# A nanobody against a cyanobacterial DUF4440 protein

The target, a DUF4440 domain-containing protein from Cyanophyceae (possibly one domain of it): MTLTQTHSNSTQVSALQAEPLVERYFTSFNAGDFDATAALFAADGTLNPPFESPIVGNAAIARYLKAEAEGMQAYPESLEVEKLDAGCRRVVVKGRVKAIVFKVNVAWIFEINENEQIYFVRVKLLASMQELLTLRS

The starting nanobody: QVQLQESGGGLVQSGGSLRLSCAASRNIADMPAVGWYRQAPGNQRELVASIGSFGRIKYVDSVKGRFTISRDIAENTVYLQMNSLNPEDTAVYYCKGGFVDGDDEYEYWGKGTQVTVSS

Backbone model:
């Protein structure tokens, strides 16, 4: 690896390649292939969007994304991995979502089982970098 | 610690209009998600209209084309314009605001304002 250690620089985005499941989440999401995005979840997996009730199950997640996420682009910027019990891990990704009229800073908190399926994703807004003023007309 | 206060409710005849306002004690520029809910007696509280965290506006089918949700940063207020009201719109209307503080998400509800539509 030729990455510099002096800044511990922004190689965090390229570290996404070390988490292929998470990389496929963003690749399929950004392609608008929400069936592919939903298929990365365990059959009873959960997507918890900000300020909404959790969505459980592949079919429900696919329907939610098709209704709500069309036209969005996600830009992961950093990634941290944390070991959990039972061979599970948590992958916290911070970045931005470009929606129709604005960019919003977001954290995705993935929980992944030992079979490489997403059993939980929580999407949280990051208040310190949020841009809401483009919502006014 | 955030206060939301609804106003603009009242009695109106079928076909009439009302504009509900929701004043916030915190700058609504920092309120990424806002919504209006309603509850008629004997029913569960239902979503009426919302502006989601990513800017998408949603309406329940029964109000589409008649109600408009908006927010005005300069007036620090969230609005629900209600046109072509019918008796089925009679309910207590609640403002809901979503806020973020560091890593935590908080939701606050107003106390509600009564809307009564007479036939």

The site on the target comprised helical Ala67 and Glu68; strand residues Val97, Ala99, Phe102, Val104, Val106 and Arg122 through Leu125; and loop residues Pro50, Phe51, Glu70, Met72 and Ala127. Numbering runs sequentially along each chain and follows no antibody scheme. All structures and binding outcomes here were computed, and none was measured. Each trial altered the nanobody and was compared with the current lead, the best design up to that point.

## CDR2 and CDR3 at the target's helix and Pro50–Phe51 loop

Trial 1 combined Lys58→Arg/Glu107→Trp, in CDR2 and CDR3 respectively. The starting design could not be placed reliably on the target, so neither old residue had assignable contacts. The modelled interface improved, and this variant became the current lead. Arg58 formed a salt bridge with target Glu68, while Trp107 lay against target Phe51. Charge pairing and aromatic packing plausibly both helped, but their contributions were not separated.

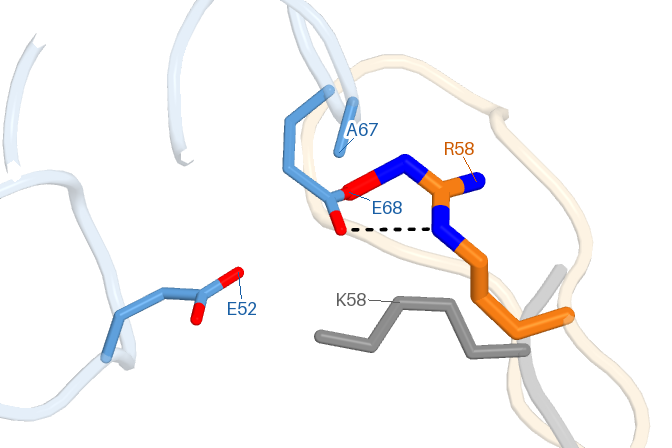
Lys58→Arg near target Glu52, Ala67 and Glu68, with the old side chain in gray, the new one in orange and target residues in blue. Only one of the repeated predictions is pictured each time, with dashes for its possible hydrogen bonds; some don't hold up in repeat predictions, and the text doesn't count them.

Trial 2 made Ser53→Thr in CDR2, where the serine rested against target Pro50 and hydrogen-bonded to its backbone. Predicted binding was essentially unchanged, and the lead stood. Threonine kept both interactions and reached target Leu125, but the pose shifted and contacts elsewhere were lost, including the salt bridge from binder Asp103 to target Lys124. Those losses may have offset the added packing.

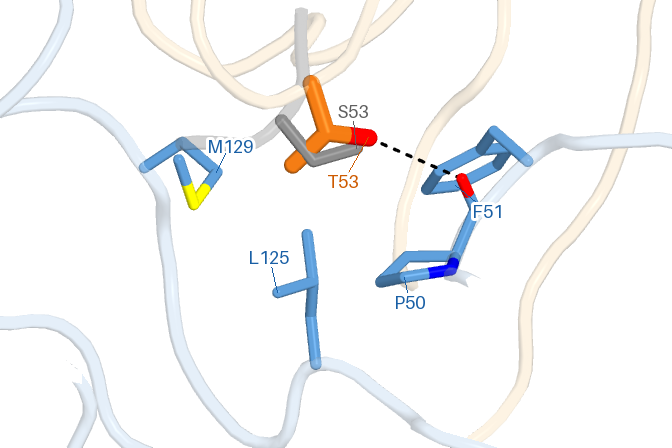
Ser53→Thr with target Pro50, Phe51, Leu125 and Met129.

In trial 3, Glu105→Val replaced a CDR3 residue that packed against target Pro50 and Phe51 and hydrogen-bonded to the Phe51 backbone. The modelled interface deteriorated sharply, and the substitution was dropped. No dependable pose remained. Valine is short, branched and nonpolar, so it probably could supply neither the reach nor the hydrogen bonding of glutamate.

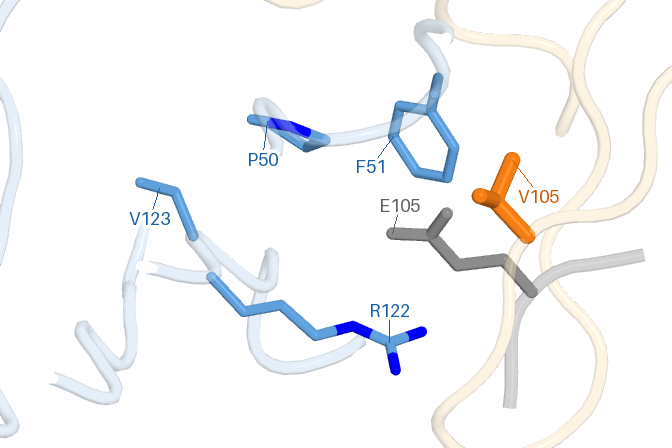
Glu105→Val with target Pro50, Phe51, Arg122 and Val123.

Trial 4, Val100→Ala, shortened a CDR3 side chain lying against target Phe51 and Leu125. The calculation found little difference, and valine was retained. Alanine only grazed Phe51, and hydrogen bonds from binder Ala29 and Asp30 to target Met129 and Ser128 disappeared. Evidently these contacts contributed little to the prediction.

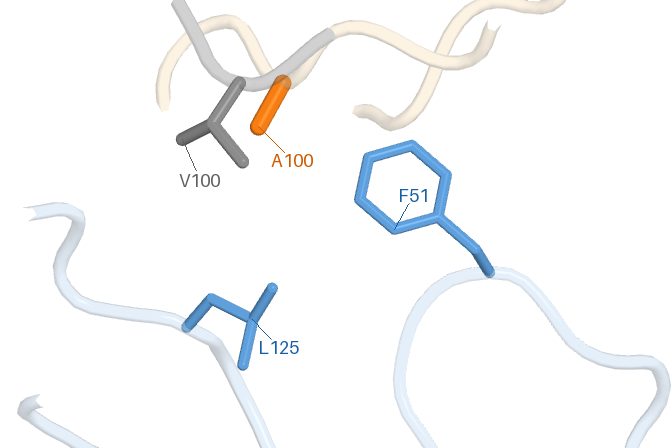
Val100→Ala beside target Phe51 and Leu125.

Trial 5 introduced Tyr106→Leu at a CDR3 position that only brushed target Phe51. The variant was superior by the score and took over as the current lead. Leucine was just as peripheral, and the hydrogen bond from binder Asp30 to target Ser128 was lost. The contacts did not explain the gain, though an effect on the shape of CDR3 was possible.

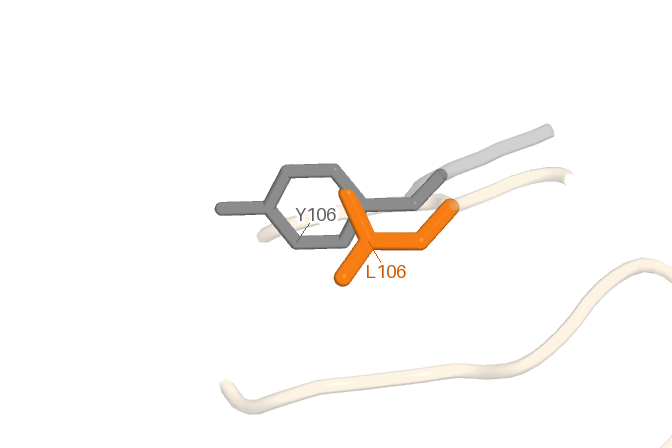
Tyr106→Leu, with no target residue near enough to be drawn.

## The three CDRs around target Phe102, Phe51 and Glu68

Trial 6 tested Gly55→Ser in CDR2, where the glycine had no consistent contact with the target. This was predicted to impair binding and was not kept. Serine lightly met target Val101 and Phe102, and binder Phe54 gained packing against Phe102. Since added contact brought no benefit, the loop may have needed a backbone conformation that glycine adopts more easily than other residues.

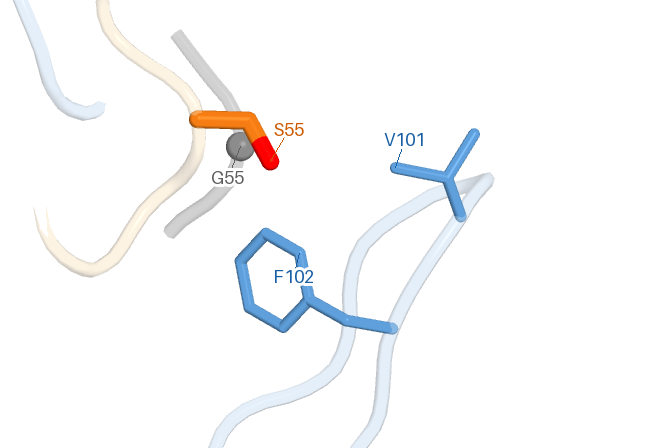
Gly55→Ser near target Val101 and Phe102.

Trial 7 paired Pro32→Arg/Gly98→Asp. In CDR1, Pro32 had packed against target Phe51 and Leu125; in CDR3, Gly98 had skimmed Phe51. The calculation strongly disfavored the pair, leaving the lead in place. The nanobody no longer had a well-defined position on the target. Bringing charges to a hydrophobic patch was a likely cause, although either substitution might have been responsible.

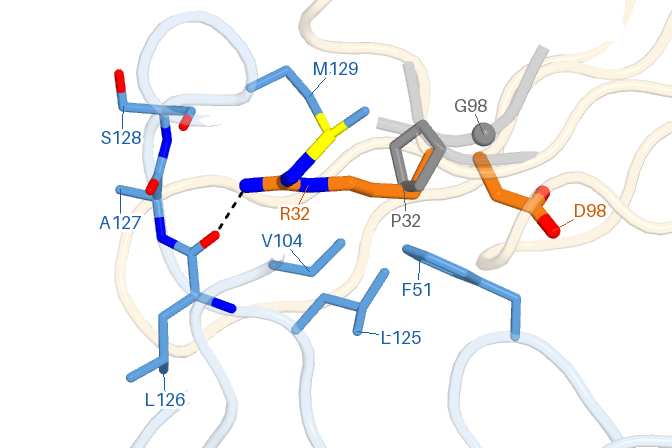
Pro32→Arg/Gly98→Asp with target Phe51, Val104 and Leu125 through Met129.

Trial 8, Arg56→Ser/Asp103→Asn, removed charges from CDR2 and CDR3. Arg56 had packed against target Glu68, formed a salt bridge with it and hydrogen-bonded to the backbone of target Ala67. Asp103 had formed a salt bridge with target Lys124. The variant was predicted to bind more weakly and was set aside. Ser56 hydrogen-bonded to Glu68, and Asn103 had a backbone hydrogen bond with Lys124. Neutral bonds apparently made poor replacements for the ion pairs, even though binder Arg58 gained a salt bridge to target Glu52. The cost could not be assigned to either position alone.

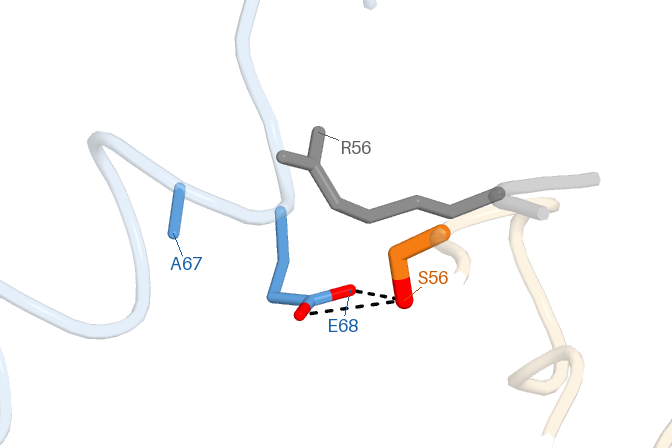
Arg56→Ser beside target Ala67 and Glu68.

Trial 9 moved a proline along CDR1 with Pro32→Ala/Ala33→Pro. Both old residues had lain against target Phe51, and Pro32 also against target Leu125. Tighter binding was predicted, and both substitutions entered the current lead. Ala32 touched those partners only lightly, while Pro33 maintained the packing on Phe51. Binder Ser53 gained contact with Leu125 but lost its hydrogen bond to the target's Pro50 backbone. The relocated proline may have held CDR1 in a more suitable shape, but the contacts offered no clear explanation.

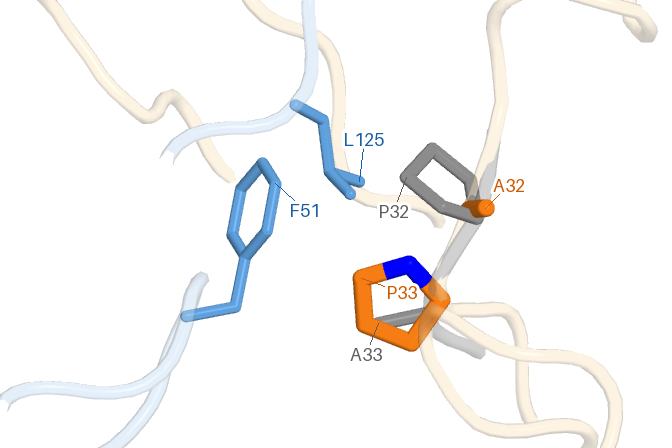
Pro32→Ala/Ala33→Pro next to target Phe51 and Leu125.

Trial 10 applied Ser53→Val/Glu105→Tyr. Ser53 now sat against target Pro50 and Leu125, while Glu105 still packed on target Pro50 and Phe51 and bonded to the latter's backbone. The pair was far inferior by the score and was discarded. Val53 added contact with Phe51, and Tyr105 preserved the packing but lacked the hydrogen bond. Together with trial 3, this suggested that the missing bond mattered, although Val53 could have shared the blame.

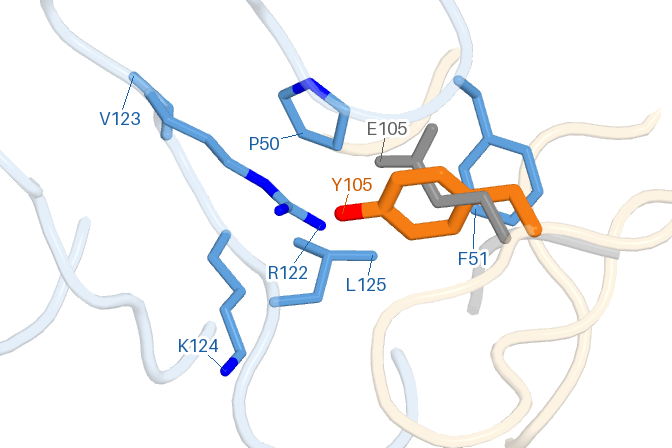
Glu105→Tyr with target Pro50, Phe51 and Arg122 through Leu125.

## CDR2 beside target Glu70 and Phe102

Trial 11 made the conservative substitution Arg56→Lys. In the current lead, the arginine hydrogen-bonded to the backbone of target Glu70. The modelled interface held roughly steady, so arginine stayed. Lysine bonded to the backbone of target Ala67 instead, suggesting that either long, positively charged donor could find a carbonyl partner here.

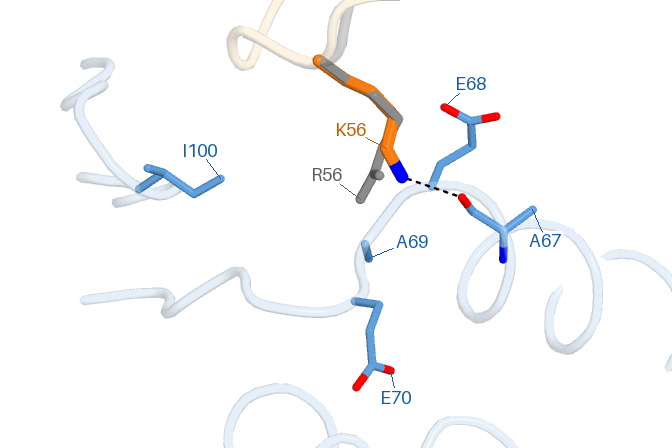
Arg56→Lys near target Ala67 through Glu70 and Ile100.

Trial 12 joined Arg56→Ile/Trp107→Tyr, replacing the hydrogen-bond donor to target Glu70 and the indole resting on target Phe51. The calculation disfavored this combination, and neither substitution was carried forward. Ile56 packed against target Met72 without a hydrogen bond. Tyr107 stayed on Phe51 and added a bond to its backbone. Losing the positive charge near an acidic stretch, shrinking the aromatic surface, or both could have accounted for the decline.

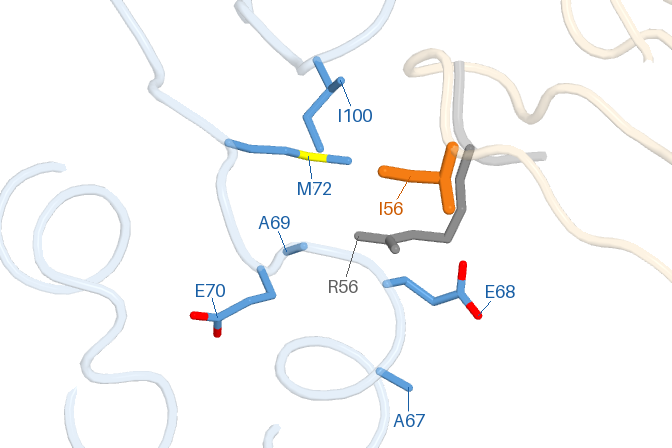
Arg56→Ile near target Ala67 through Glu70, Met72 and Ile100.

In trial 13, Gly55→Pro altered a residue that by then made glancing contact with target Phe102. The modelled interface deteriorated, and glycine remained. Proline packed more fully against Phe102, but it also severely restricts the backbone. As with serine, the result was consistent with a loop that depended on glycine's conformational freedom.

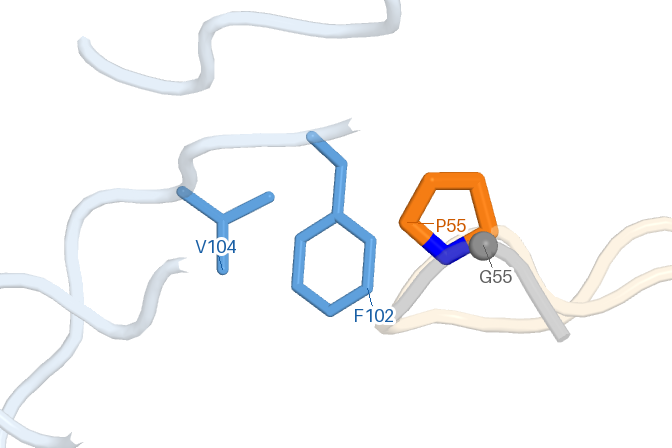
Gly55→Pro with target Phe102 and Val104.

## CDR3 and CDR2 around target Pro50 and Phe51

Trial 14, Phe99→Gly, removed a CDR3 ring from a residue that had only marginal contact with target Phe51. The variant was predicted to bind much more weakly and was not adopted. Glycine still grazed Phe51, but the pose moved. Binder Asp103 lost its backbone hydrogen bond with target Arg122, while binder Arg56 regained packing and a salt bridge with target Glu68. Phe99 probably supported the conformation of CDR3, a role that its slight target contact would not reveal.

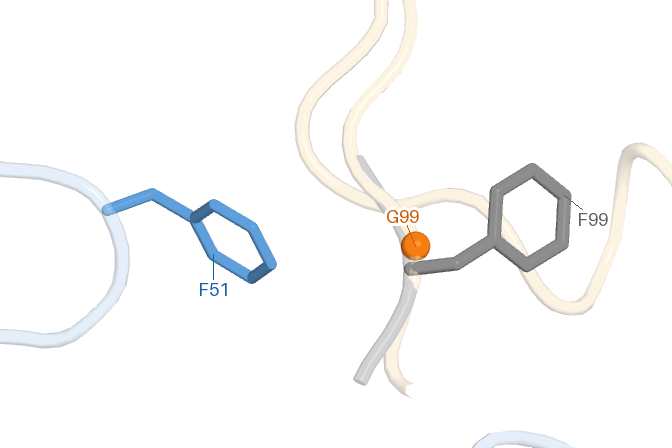
Phe99→Gly beside target Phe51.

Trial 15 enlarged the neighbors of binder Phe54 with Ser53→Tyr/Gly55→Val. Ser53 had packed against target Pro50 and Leu125, and Gly55 had brushed target Phe102. Predicted binding was severely impaired, so the lead was unchanged. Tyr53 lay against target Pro50 and Glu52 and hydrogen-bonded to Glu52 and Tyr64, while Val55 packed on Phe102. However, the pose shifted, and Phe54 exchanged its contacts with target Pro50, Val106 and Leu125 for one with Phe102. The added bulk seemed to have pulled the ring from its hydrophobic seat.

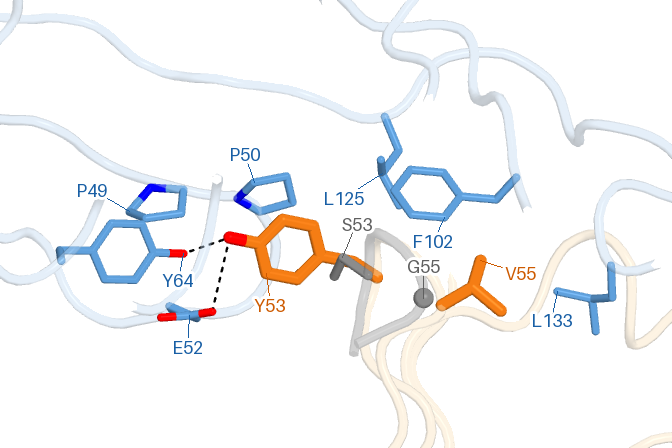
Ser53→Tyr/Gly55→Val with target Pro50, Glu52, Tyr64, Phe102 and Leu125.

Trial 16 introduced Glu105→Leu, where glutamate lay across target Pro50 and Phe51 and hydrogen-bonded to the Phe51 backbone. The variant proved far inferior by the score and was dropped. No reliable pose was found. Leucine is close to glutamate in size, which pointed to the carboxylate, missing from valine and tyrosine too, as the important feature.

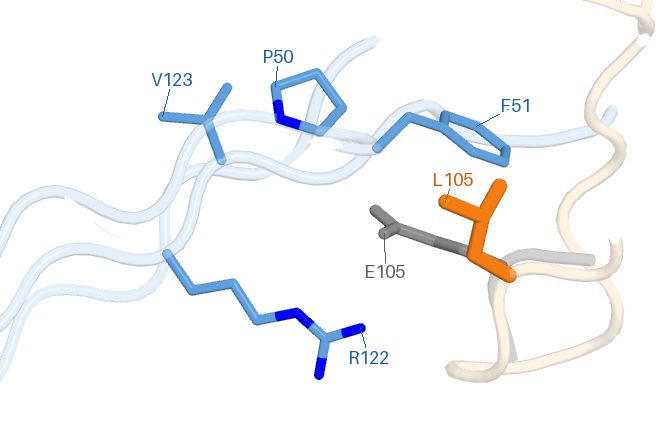
Glu105→Leu, with the variant laid onto the earlier design's pose, beside target Pro50, Phe51, Arg122 and Val123.

## The assembled interface

The best design overall came from trial 9 and carried Pro32→Ala/Ala33→Pro/Lys58→Arg/Tyr106→Leu/Glu107→Trp. It was far superior to the start by the score, and its interface was predicted with confidence.

Its sequence: QVQLQESGGGLVQSGGSLRLSCAASRNIADMAPVGWYRQAPGNQRELVASIGSFGRIRYVDSVKGRFTISRDIAENTVYLQMNSLNPEDTAVYYCKGGFVDGDDELWYWGKGTQVTVSS

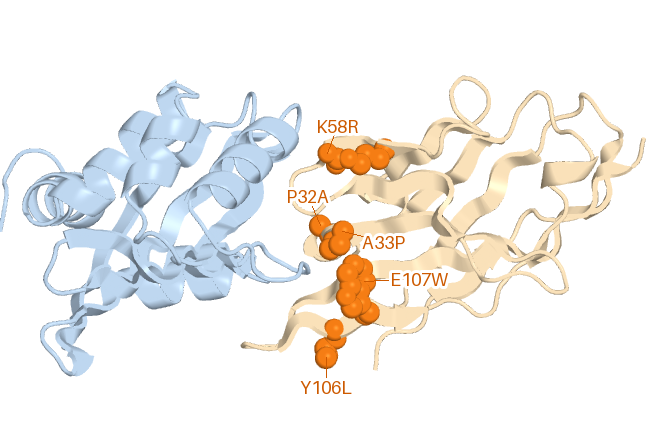
The whole final complex, with the target in pale blue, the binder in pale orange and side chains that differ from the start as orange spheres.

The predictions favored a hydrophobic center bordered by polar contacts. Binder Phe54 nestled among target Pro50, Met72, Val97, Val104, Val106 and Leu125, although it was never itself varied. Binder Pro33, Val100 and Trp107 surrounded target Phe51, with alanine tolerated at position 100, and framework Arg71 lay against target Phe102.

Among polar positions, the clearest computed preference was for binder Glu105, which both packed on the target's Pro50–Phe51 loop and hydrogen-bonded to it. Binder position 56 accepted arginine or lysine. Binder Arg58 and Asp103 supplied charges complementary to target Glu68 and Lys124, though neither was tested alone.

For loop shape, the calculation favored binder Gly55, Phe99, Leu106 and the Ala32–Pro33 pair, with a small residue such as serine or threonine at position 53. It disfavored hydrophobic replacements for Glu105, paired charges at positions 32 and 98, and extra bulk flanking Phe54, even where that bulk made new contacts.